# Fitting a minibinder to a tautomerase-like protein

A surface that mixes charge with grease asks two things of a binder. Charged groups give up water reluctantly and need partners in return, while nonpolar patches need side chains of the right shape. This site, on a tautomerase cis-CaaD-like domain-containing protein from Agaricomycetes incertae sedis, has both, spread over helices, strands and proline-rich loops.

Target sequence: MPFYQVFYPASSLSSDTKAKLAEGITQAHSSIAGAPPDAVKVAFVSVAADDLYSSGKPEQAVIRVVGLIKGGRDANTRARLLAGLHAVFEQSAPSTVAAEISLIENRVEDTVRYAGAETQGKVKEWAAVAPPKRDL

The starting binder, 72 residues long: SVDIDGNDVSLDFETFDGEERYATAEEITEYDENYLAAIVLLDNGDLAWVEYIKSSDTAYVYDEDKKEIAEQ

Modelled complex:
């Protein structure tokens, strides 16, 4: 479930920097919040120079990170995760940008997955047959 | 390891052939106090069956042909 959206000023991040940030975010979340690394998704969203504003003026030097995470973690865990994410940007972000990092909790019952029509059709076919069972 | 949070079931495992996989539930087919069965989607796009016995914290994974491919 964990999904990090990284909104960055156009041209402010190289592909190498994005890879380092994505790896760092994945490792920080996995080690602190306990999700497997493969569960962590990171998306980079480029924002054009006149599409992000601060104080009514175009902003060019601030990255906005929104982390959608599973609910039910205590305040200590969320604080440690924010500190870990901050350290990732200290280690891997360009010196020319700042970042603001926020967490949004989501309940699992408020999330649904669409696997695609072919996959969901196969799932229905599998669900209609007897599953394997251990013969003890 | 198996992570269960309501209907949000995921696991990572190594197949008997040594392949590392991550899987998420697409359909929970049985759910009892000590037993869960699900159809899962693997990270390579394949489907599998999973049986999970809570008391022993043991998962069994089966391929499309119902052959056991992992246990942990």

Every structure and binding outcome here comes from a computer model, not from the lab. Each candidate applies a few swaps to the best design so far and is compared with it. Swaps always refer to binder residues.

## The binder's third strand

In the Asp3→Asn + Glu26→Ile variant, the binder's predicted hold on the target is weaker. The swaps remove negative charges from the first and third strands. Neither this candidate nor the start docks convincingly, so contacts cannot explain the difference, and the start stays.

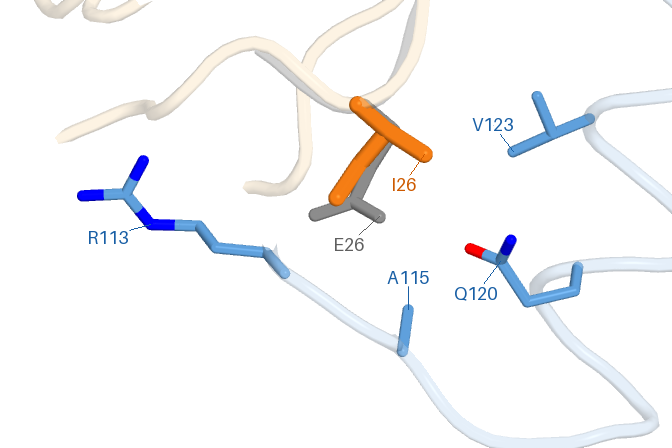
Glu26→Ile with target Arg113, Ala115, Gln120 and Val123; in close-ups, old side chains are gray, new ones orange and target residues blue. These views use one predicted model apiece and draw its polar contacts as dashes; the text goes by what most predictions agree on, which may be fewer bonds.

Predicted affinity for the Tyr22→Glu + Glu27→Lys variant goes up sharply, and a credible complex appears. Glu22 forms a salt bridge with target Arg113, hydrogen-bonds to the backbone of Met1 and lies against Met1 and Val108. Lys27 rests on the target's helix at Val123 and Ala127. An acid beside arginine is a plausible anchor, though either swap could be responsible. Both carry forward.

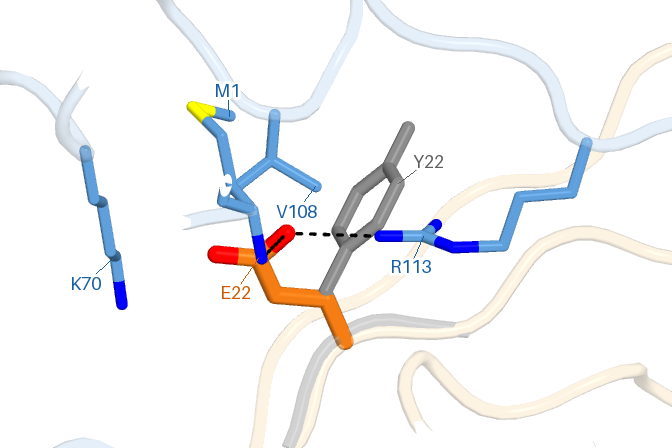
Tyr22→Glu with target Met1, Lys70, Val108 and Arg113, the old binder laid onto the new pose.

The modelled interaction between the target and the Glu19→Tyr + Glu26→Gln + Glu51→Gln variant benefits. Tyr19 spreads across target Ala35, Pro36 and Pro37, where glutamate reached only Pro36. Gln26 keeps its contact with Val123 and adds hydrogen bonds to Gln120 and the Arg113 backbone, plausibly because an amide can donate bonds that a carboxylate cannot. On the fifth strand, Gln51 trades contacts with Lys133 and Arg134 for a bond to the Pro132 backbone. All three swaps are kept.

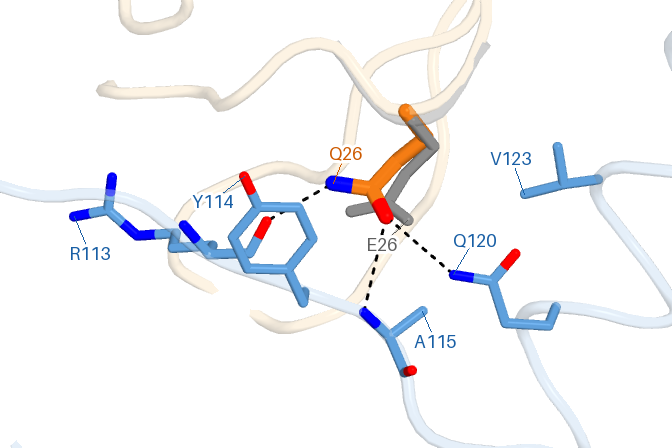
Glu26→Gln with target Arg113, Tyr114, Ala115, Gln120 and Val123.

## Along the target's helix and tail

With Glu20→Ser + Asn44→Asp + Leu47→Met + Lys66→Glu, binding drops steeply, per the model, and no reliable pose remains. Serine cannot replace Glu20's salt bridges to target Lys70 and Arg73. Asn44 hydrogen-bonded to target Asp38, which an aspartate would probably repel. Leu47 sat against the helix, and Lys66 bonded to the Ala130 backbone. Too much changes to single out a cause.

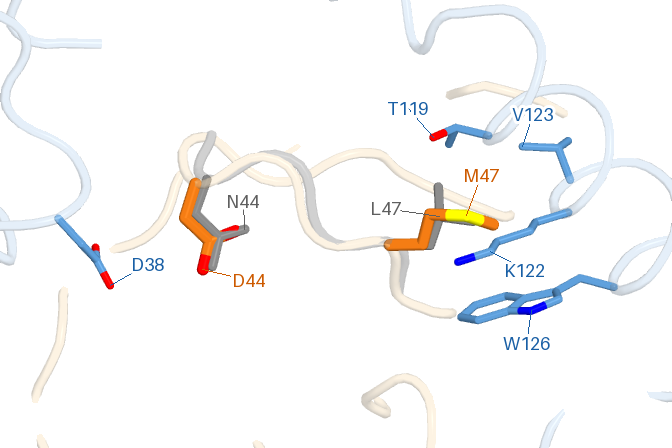
Leu47→Met and Asn44→Asp with target Asp38, Thr119, Lys122, Val123 and Trp126.

In the Asp8→Glu + Thr24→Gly + Lys66→His variant, the computed hold is far weaker, and the pose becomes uncertain. Asp8 only grazed target Glu109, but Thr24 lay against Val112 and Arg113 and bonded to the latter's backbone. Glycine removes that side chain and may loosen the strand, while histidine may fall short of lysine's reach to Ala130 and Pro132.

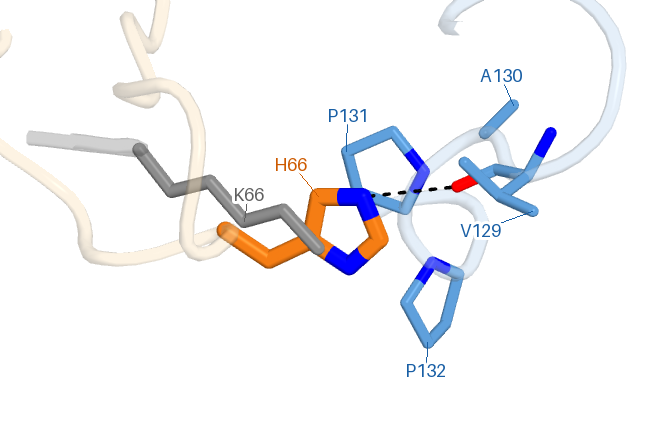
Lys66→His with target Val129, Ala130, Pro131 and Pro132.

Predicted affinity for Leu11→Met + Leu42→Ile + Glu71→Ala stays about the same. Positions 11 and 42 only brush target Val108 and Arg113, before and after, and Ala71 gives up a faint contact with Arg134. Such marginal positions seem to matter little, and the swaps are not kept.

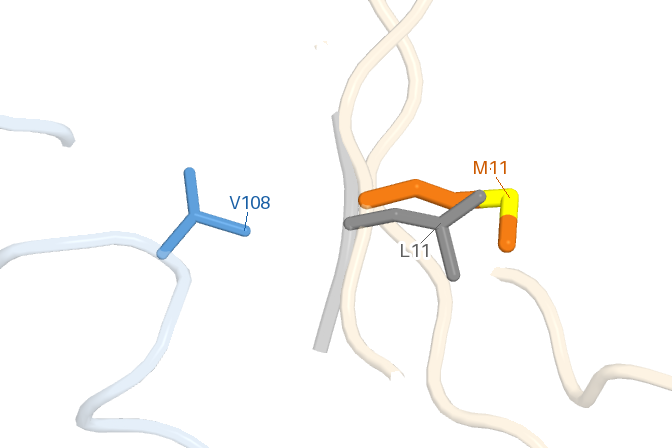
Leu11→Met with target Val108.

The modelled interaction with the Asp8→Glu + Leu47→Ile + Glu64→Leu variant suffers. Leu47 fitted against target Thr119, Lys122, Val123 and Trp126. Isoleucine, which branches closer to the backbone, misses Thr119. Leu64 meets Trp126 just as glutamate did, and Glu8 has no lasting contact. Binder Trp49 and Tyr62 also lose Pro132, suggesting a poorer fit along the tail.

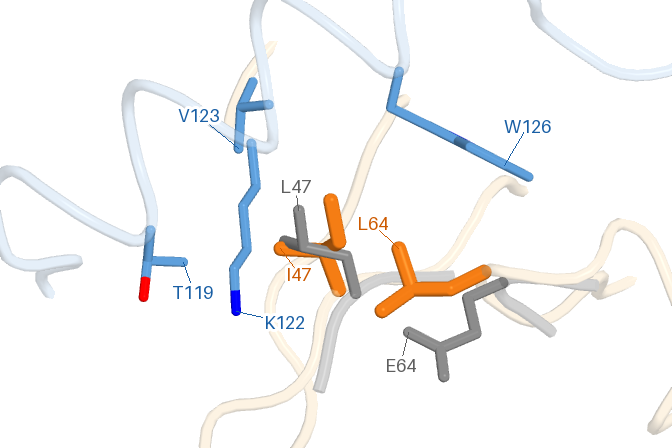
Leu47→Ile and Glu64→Leu with target Thr119, Lys122, Val123 and Trp126.

With Ser10→Pro + Leu47→Ala + Gln51→Asp, predicted binding falls a long way, and the model cannot place the binder confidently. Proline removes a serine that bonded to the target's Thr111 backbone, and it suits strands poorly. Alanine is probably too small to cover the helix, and aspartate lacks the amide with which Gln51 could bond to Pro132.

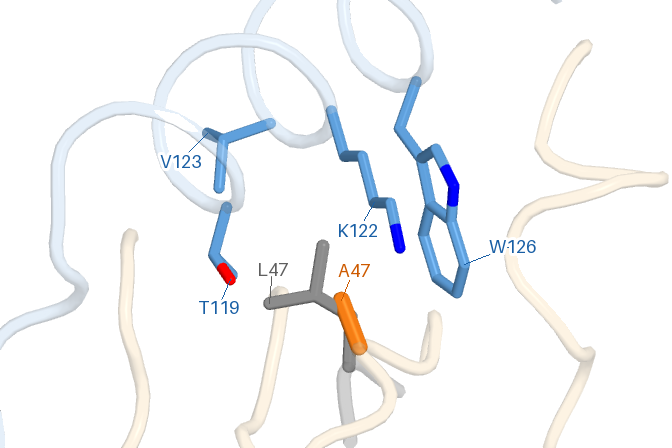
Leu47→Ala with target Thr119, Lys122, Val123 and Trp126, the variant laid onto the earlier design's pose.

## The Pro36 loop and the Trp126 patch

In the Tyr19→Phe + Arg21→Glu + Leu42→Tyr + Glu64→Leu variant, the predicted hold is much weaker, with no dependable pose. Arg21 formed a salt bridge with target Asp38, so glutamate there may turn attraction into repulsion. The candidate also removes Tyr19's hydroxyl near Pro36, enlarges the marginal position 42 and removes a charge beside Trp126. Their effects cannot be separated.

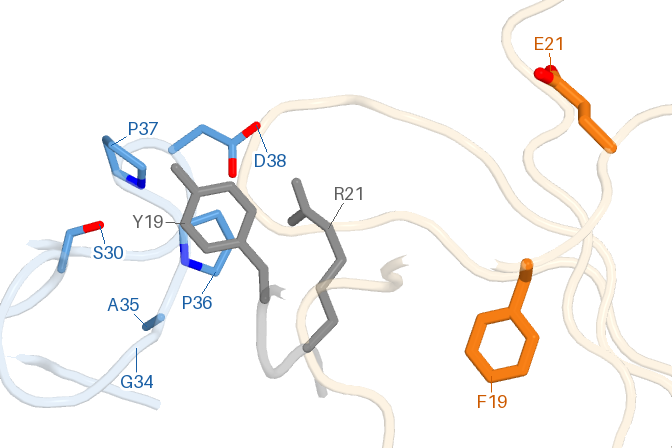
Tyr19→Phe and Arg21→Glu with the target's Gly34–Asp38 stretch and Ser30, the variant laid onto the earlier design's pose.

Predicted affinity for Ala23→Gly + Ile39→Val + Ile53→Tyr goes up. Where Ile53 only skimmed target Leu136, tyrosine lies along Lys133, Arg134 and Leu136 and bonds to the Arg134 backbone. A broad ring with a polar tip seems well suited to this tail. Val39 keeps isoleucine's contacts with Val123, Trp126 and Ala127, and position 23 still barely meets Arg113. Binder Trp49 also gains a bond to the Trp126 backbone. The trio joins the best design so far.

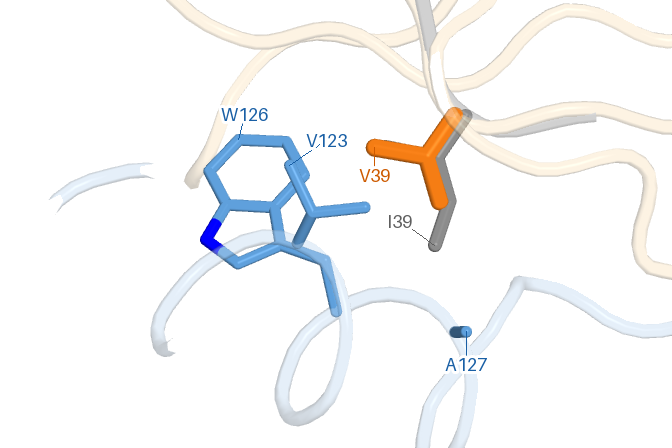
Ile39→Val with target Val123, Trp126 and Ala127.

## Around Lys70, Arg73 and Arg113

The computed interaction with the Asp12→Glu + Glu22→Met + Gln26→Val variant suffers badly. Glu12 preserves the salt bridge to target Lys70. Met22 still touches Met1 and Val108 but cannot pair with Arg113, and Val26 keeps Val123 while losing the backbone bonds to Arg113 and Ala115. Nonpolar contact appears to be a poor substitute for these polar links.

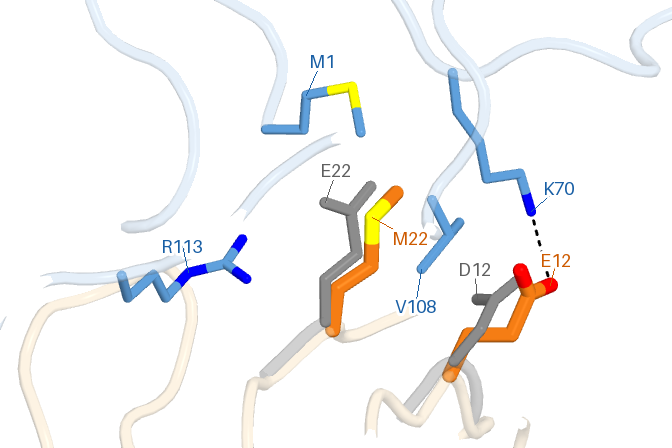
Glu22→Met and Asp12→Glu with target Met1, Lys70, Val108 and Arg113.

With Glu22→Asp + Lys27→Leu + Ala48→Lys + Tyr60→Phe, binding drops heavily, per the model. Asp22 bridges both target Lys70 and Arg113, Leu27 adds Val123 to its Ala127 contact, Lys48 still grazes Trp126, and Phe60 stays on Arg134 and Leu136. These local contacts do not explain the loss. Elsewhere, Leu47 leaves Lys122, and Trp49 loses Val129 and its bond to Trp126, so the binder may sit less well on the helix.

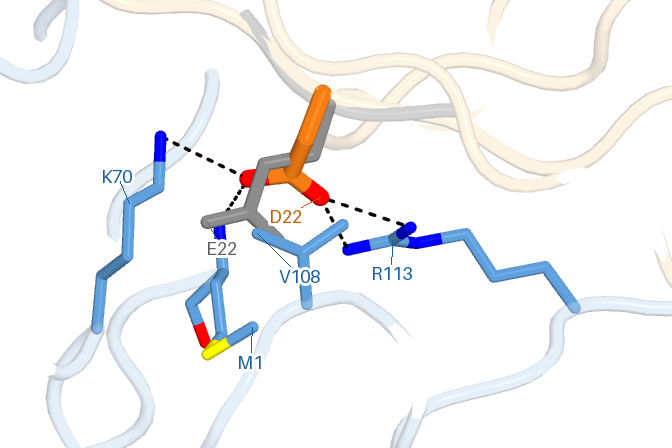
Glu22→Asp with target Met1, Lys70, Val108 and Arg113.

In the Glu20→Met + Thr29→Ile variant, the modelled hold is far weaker, and confidence in the pose disappears. Thr29 rested on target Ala127. Glu20 made a backbone-to-backbone bond with Gly34 and salt bridges with Lys70 and Arg73. Methionine could keep the backbone bond but not the bridges, making the missing charge the likelier cause.

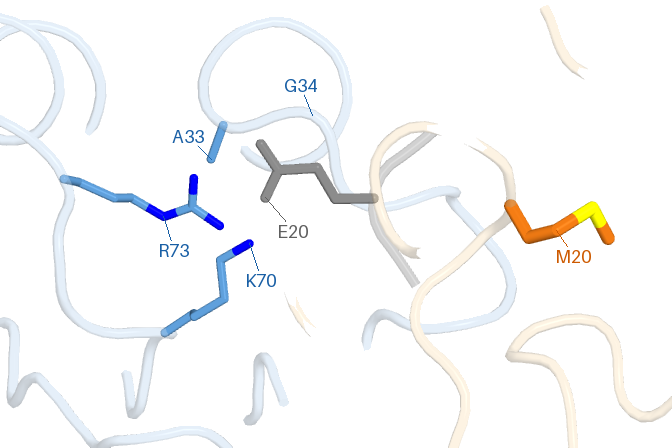
Glu20→Met with target Ala33, Gly34, Lys70 and Arg73, the variant laid onto the earlier design's pose.

## Nonpolar patches and their polar borders

Predicted affinity for Glu30→Asp + Ala48→Leu + Glu64→Ile goes down. Asp30 loses a slight contact with target Lys133, Leu48 hardly reaches Trp126, and Ile64 touches that ring as glutamate did. The greasier side chains find no new partners, though the contacts offer no clear reason for the decline.

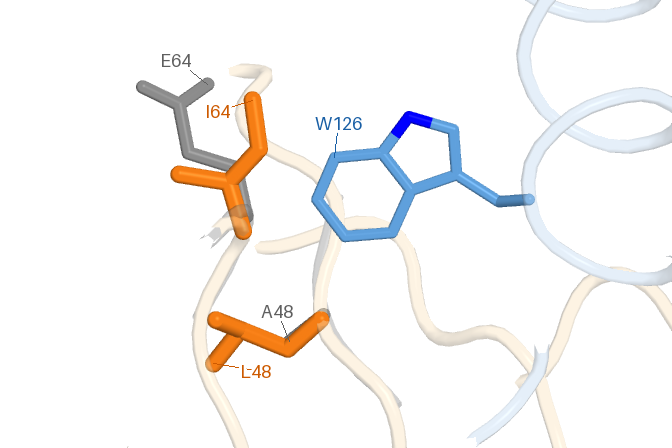
Glu64→Ile and Ala48→Leu with target Trp126.

The predicted interaction with the Tyr19→Arg + Glu20→Leu + Leu47→Glu + Gln51→Leu variant suffers greatly, leaving no trustworthy pose. Each swap looks mismatched. Charges replace the ring on target Pro36 and Pro37 and the leucine on Val123 and Trp126. Leucines replace the acid facing Lys70 and Arg73 and the amide bonded to the Pro131 and Pro132 backbone.

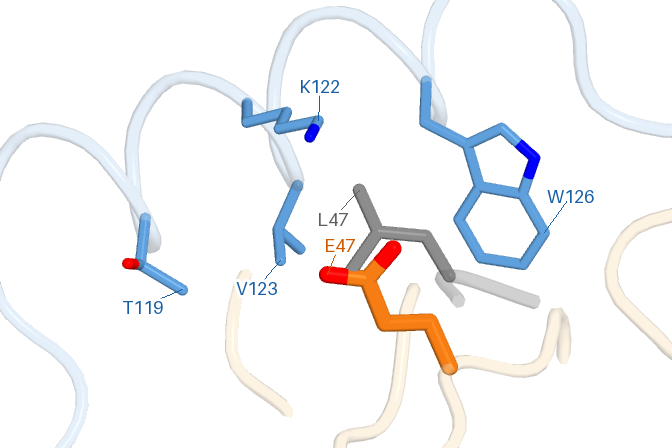
Leu47→Glu with target Thr119, Lys122, Val123 and Trp126.

With Tyr19→Ile + Glu22→Tyr + Tyr53→Asp, computed binding drops sharply, and the binder has no settled placement. The rings on target Pro36 and the tail are gone, as is the salt bridge to Arg113. Tyrosine at 22 also accompanied the undocked start, which fits a need for glutamate there without proving it.

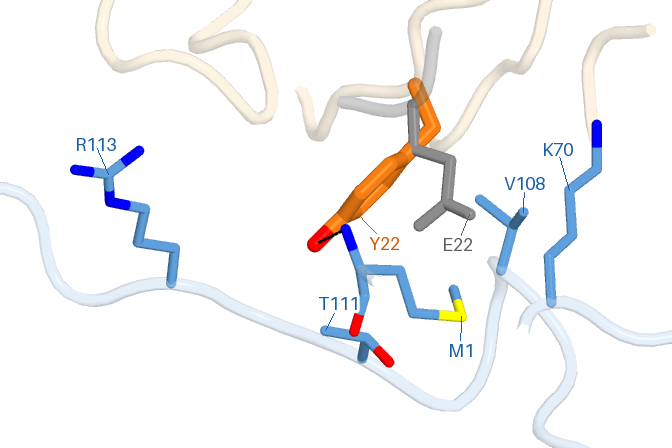
Glu22→Tyr with target Met1, Lys70, Val108, Thr111 and Arg113.

## Near Asp38, Glu109 and Val123

In the Arg21→Tyr + Gly45→Arg variant, the predicted hold is essentially unchanged. Tyr21 stays on target Pro36 but gives up the salt bridge to Asp38. Arg45 bonds to the Tyr114 backbone, where glycine had no steady contact. Either the bridge is dispensable or the changes offset each other. Neither swap is adopted from this candidate.

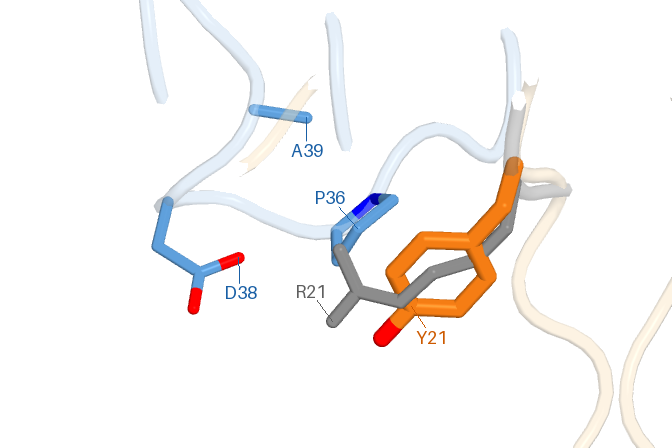
Arg21→Tyr with target Pro36, Asp38 and Ala39.

Predicted affinity for Asp3→Met + Ser10→Thr + Glu20→Asp + Arg21→Tyr goes up. Asp3 sat close to target Glu109, like charge against like. Methionine removes that likely repulsion and lies against Val108 and Glu109, while Thr10 makes firmer contact with Glu109 than serine did. Asp20 retains the Gly34 bond and the Lys70 and Arg73 bridges, suggesting that charge matters more than length here. Tyr21 again rests on Pro36. All four carry forward.

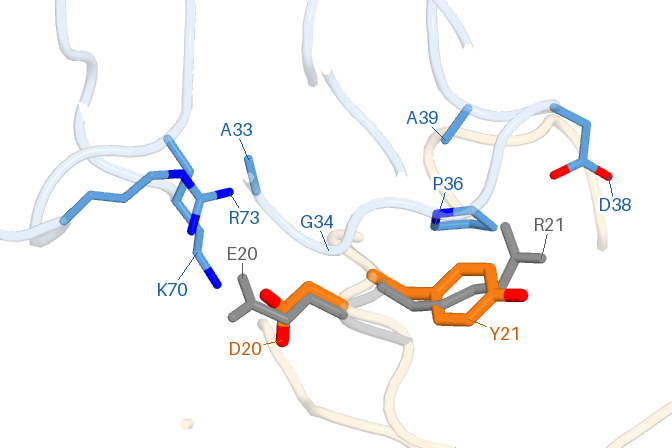
Glu20→Asp and Arg21→Tyr with target Ala33, Gly34, Pro36, Asp38, Ala39, Lys70 and Arg73.

The modelled interaction with the Tyr21→Phe + Lys27→Met + Val39→Ile variant suffers. Phe21 keeps target Pro36, Met27 extends from Ala127 to Val123 and Lys124, and Ile39 meets the same helix residues as valine. Binder Tyr19 slips off Pro37, but the contacts otherwise leave the decline unexplained. These swaps are set aside.

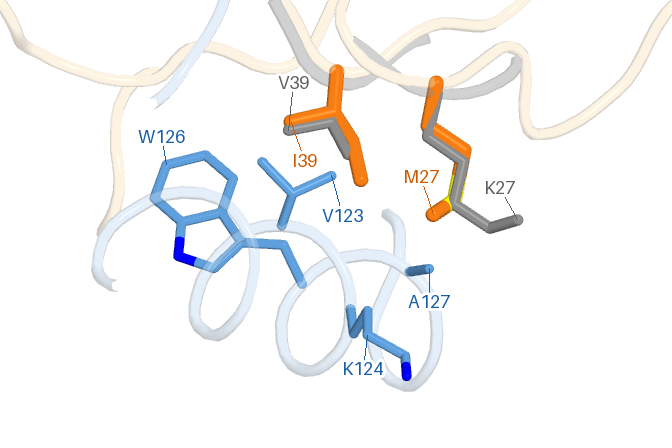
Val39→Ile and Lys27→Met with target Val123, Lys124, Trp126 and Ala127.

## What this target wants

The overall best is the design that gained Asp3→Met + Ser10→Thr + Glu20→Asp + Arg21→Tyr on top of the earlier retained swaps. It has a confidently modelled interface and far better predicted binding than the start.

Its sequence: SVMIDGNDVTLDFETFDGYDYEGTAQKITEYDENYLAAVVLLDNGDLAWVQYYKSSDTAYVYDEDKKEIAEQ

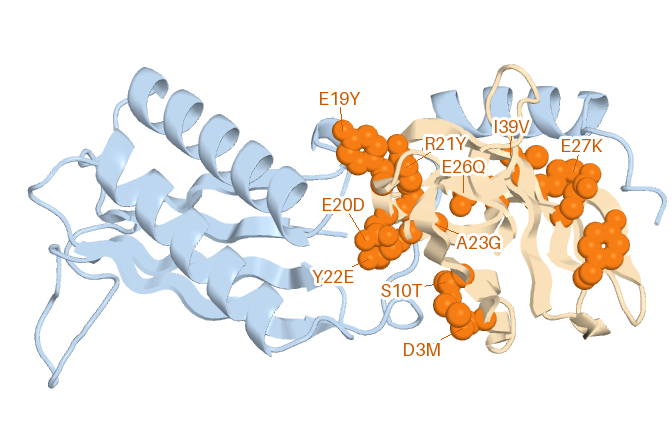
The whole final complex, with the target pale blue, the binder pale orange and side chains that differ from the start as orange spheres.

Because swaps always came in groups, preferences at single positions are inferences. The predictions favor acids facing the target's basic cluster: Asp or Glu at binder position 20 for Lys70 and Arg73, Asp12 for Lys70, and specifically Glu22 for Arg113. Thr24 and Gln26 supply hydrogen bonds to the target backbone around Arg113, and Gln51 and Lys66 do so along the tail.

On the helix around Val123 and Trp126, the predictions favor closely fitting nonpolar side chains: Val39, Trp49 and Leu47, whose every replacement came in a candidate predicted to bind worse. Tyrosines at 19 and 21 suit the Pro36 loop, Tyr53 suits the tail at Lys133 to Leu136, and neutral Met3 suits the spot beside Glu109.

The predictions argue against removing the charge at 20 or 22 and against adding acids near target Asp38 or Glu109. They also discourage adding grease merely for more contact, since nonpolar replacements at binder positions 26, 27 and 64 appeared only in candidates with weaker predicted binding.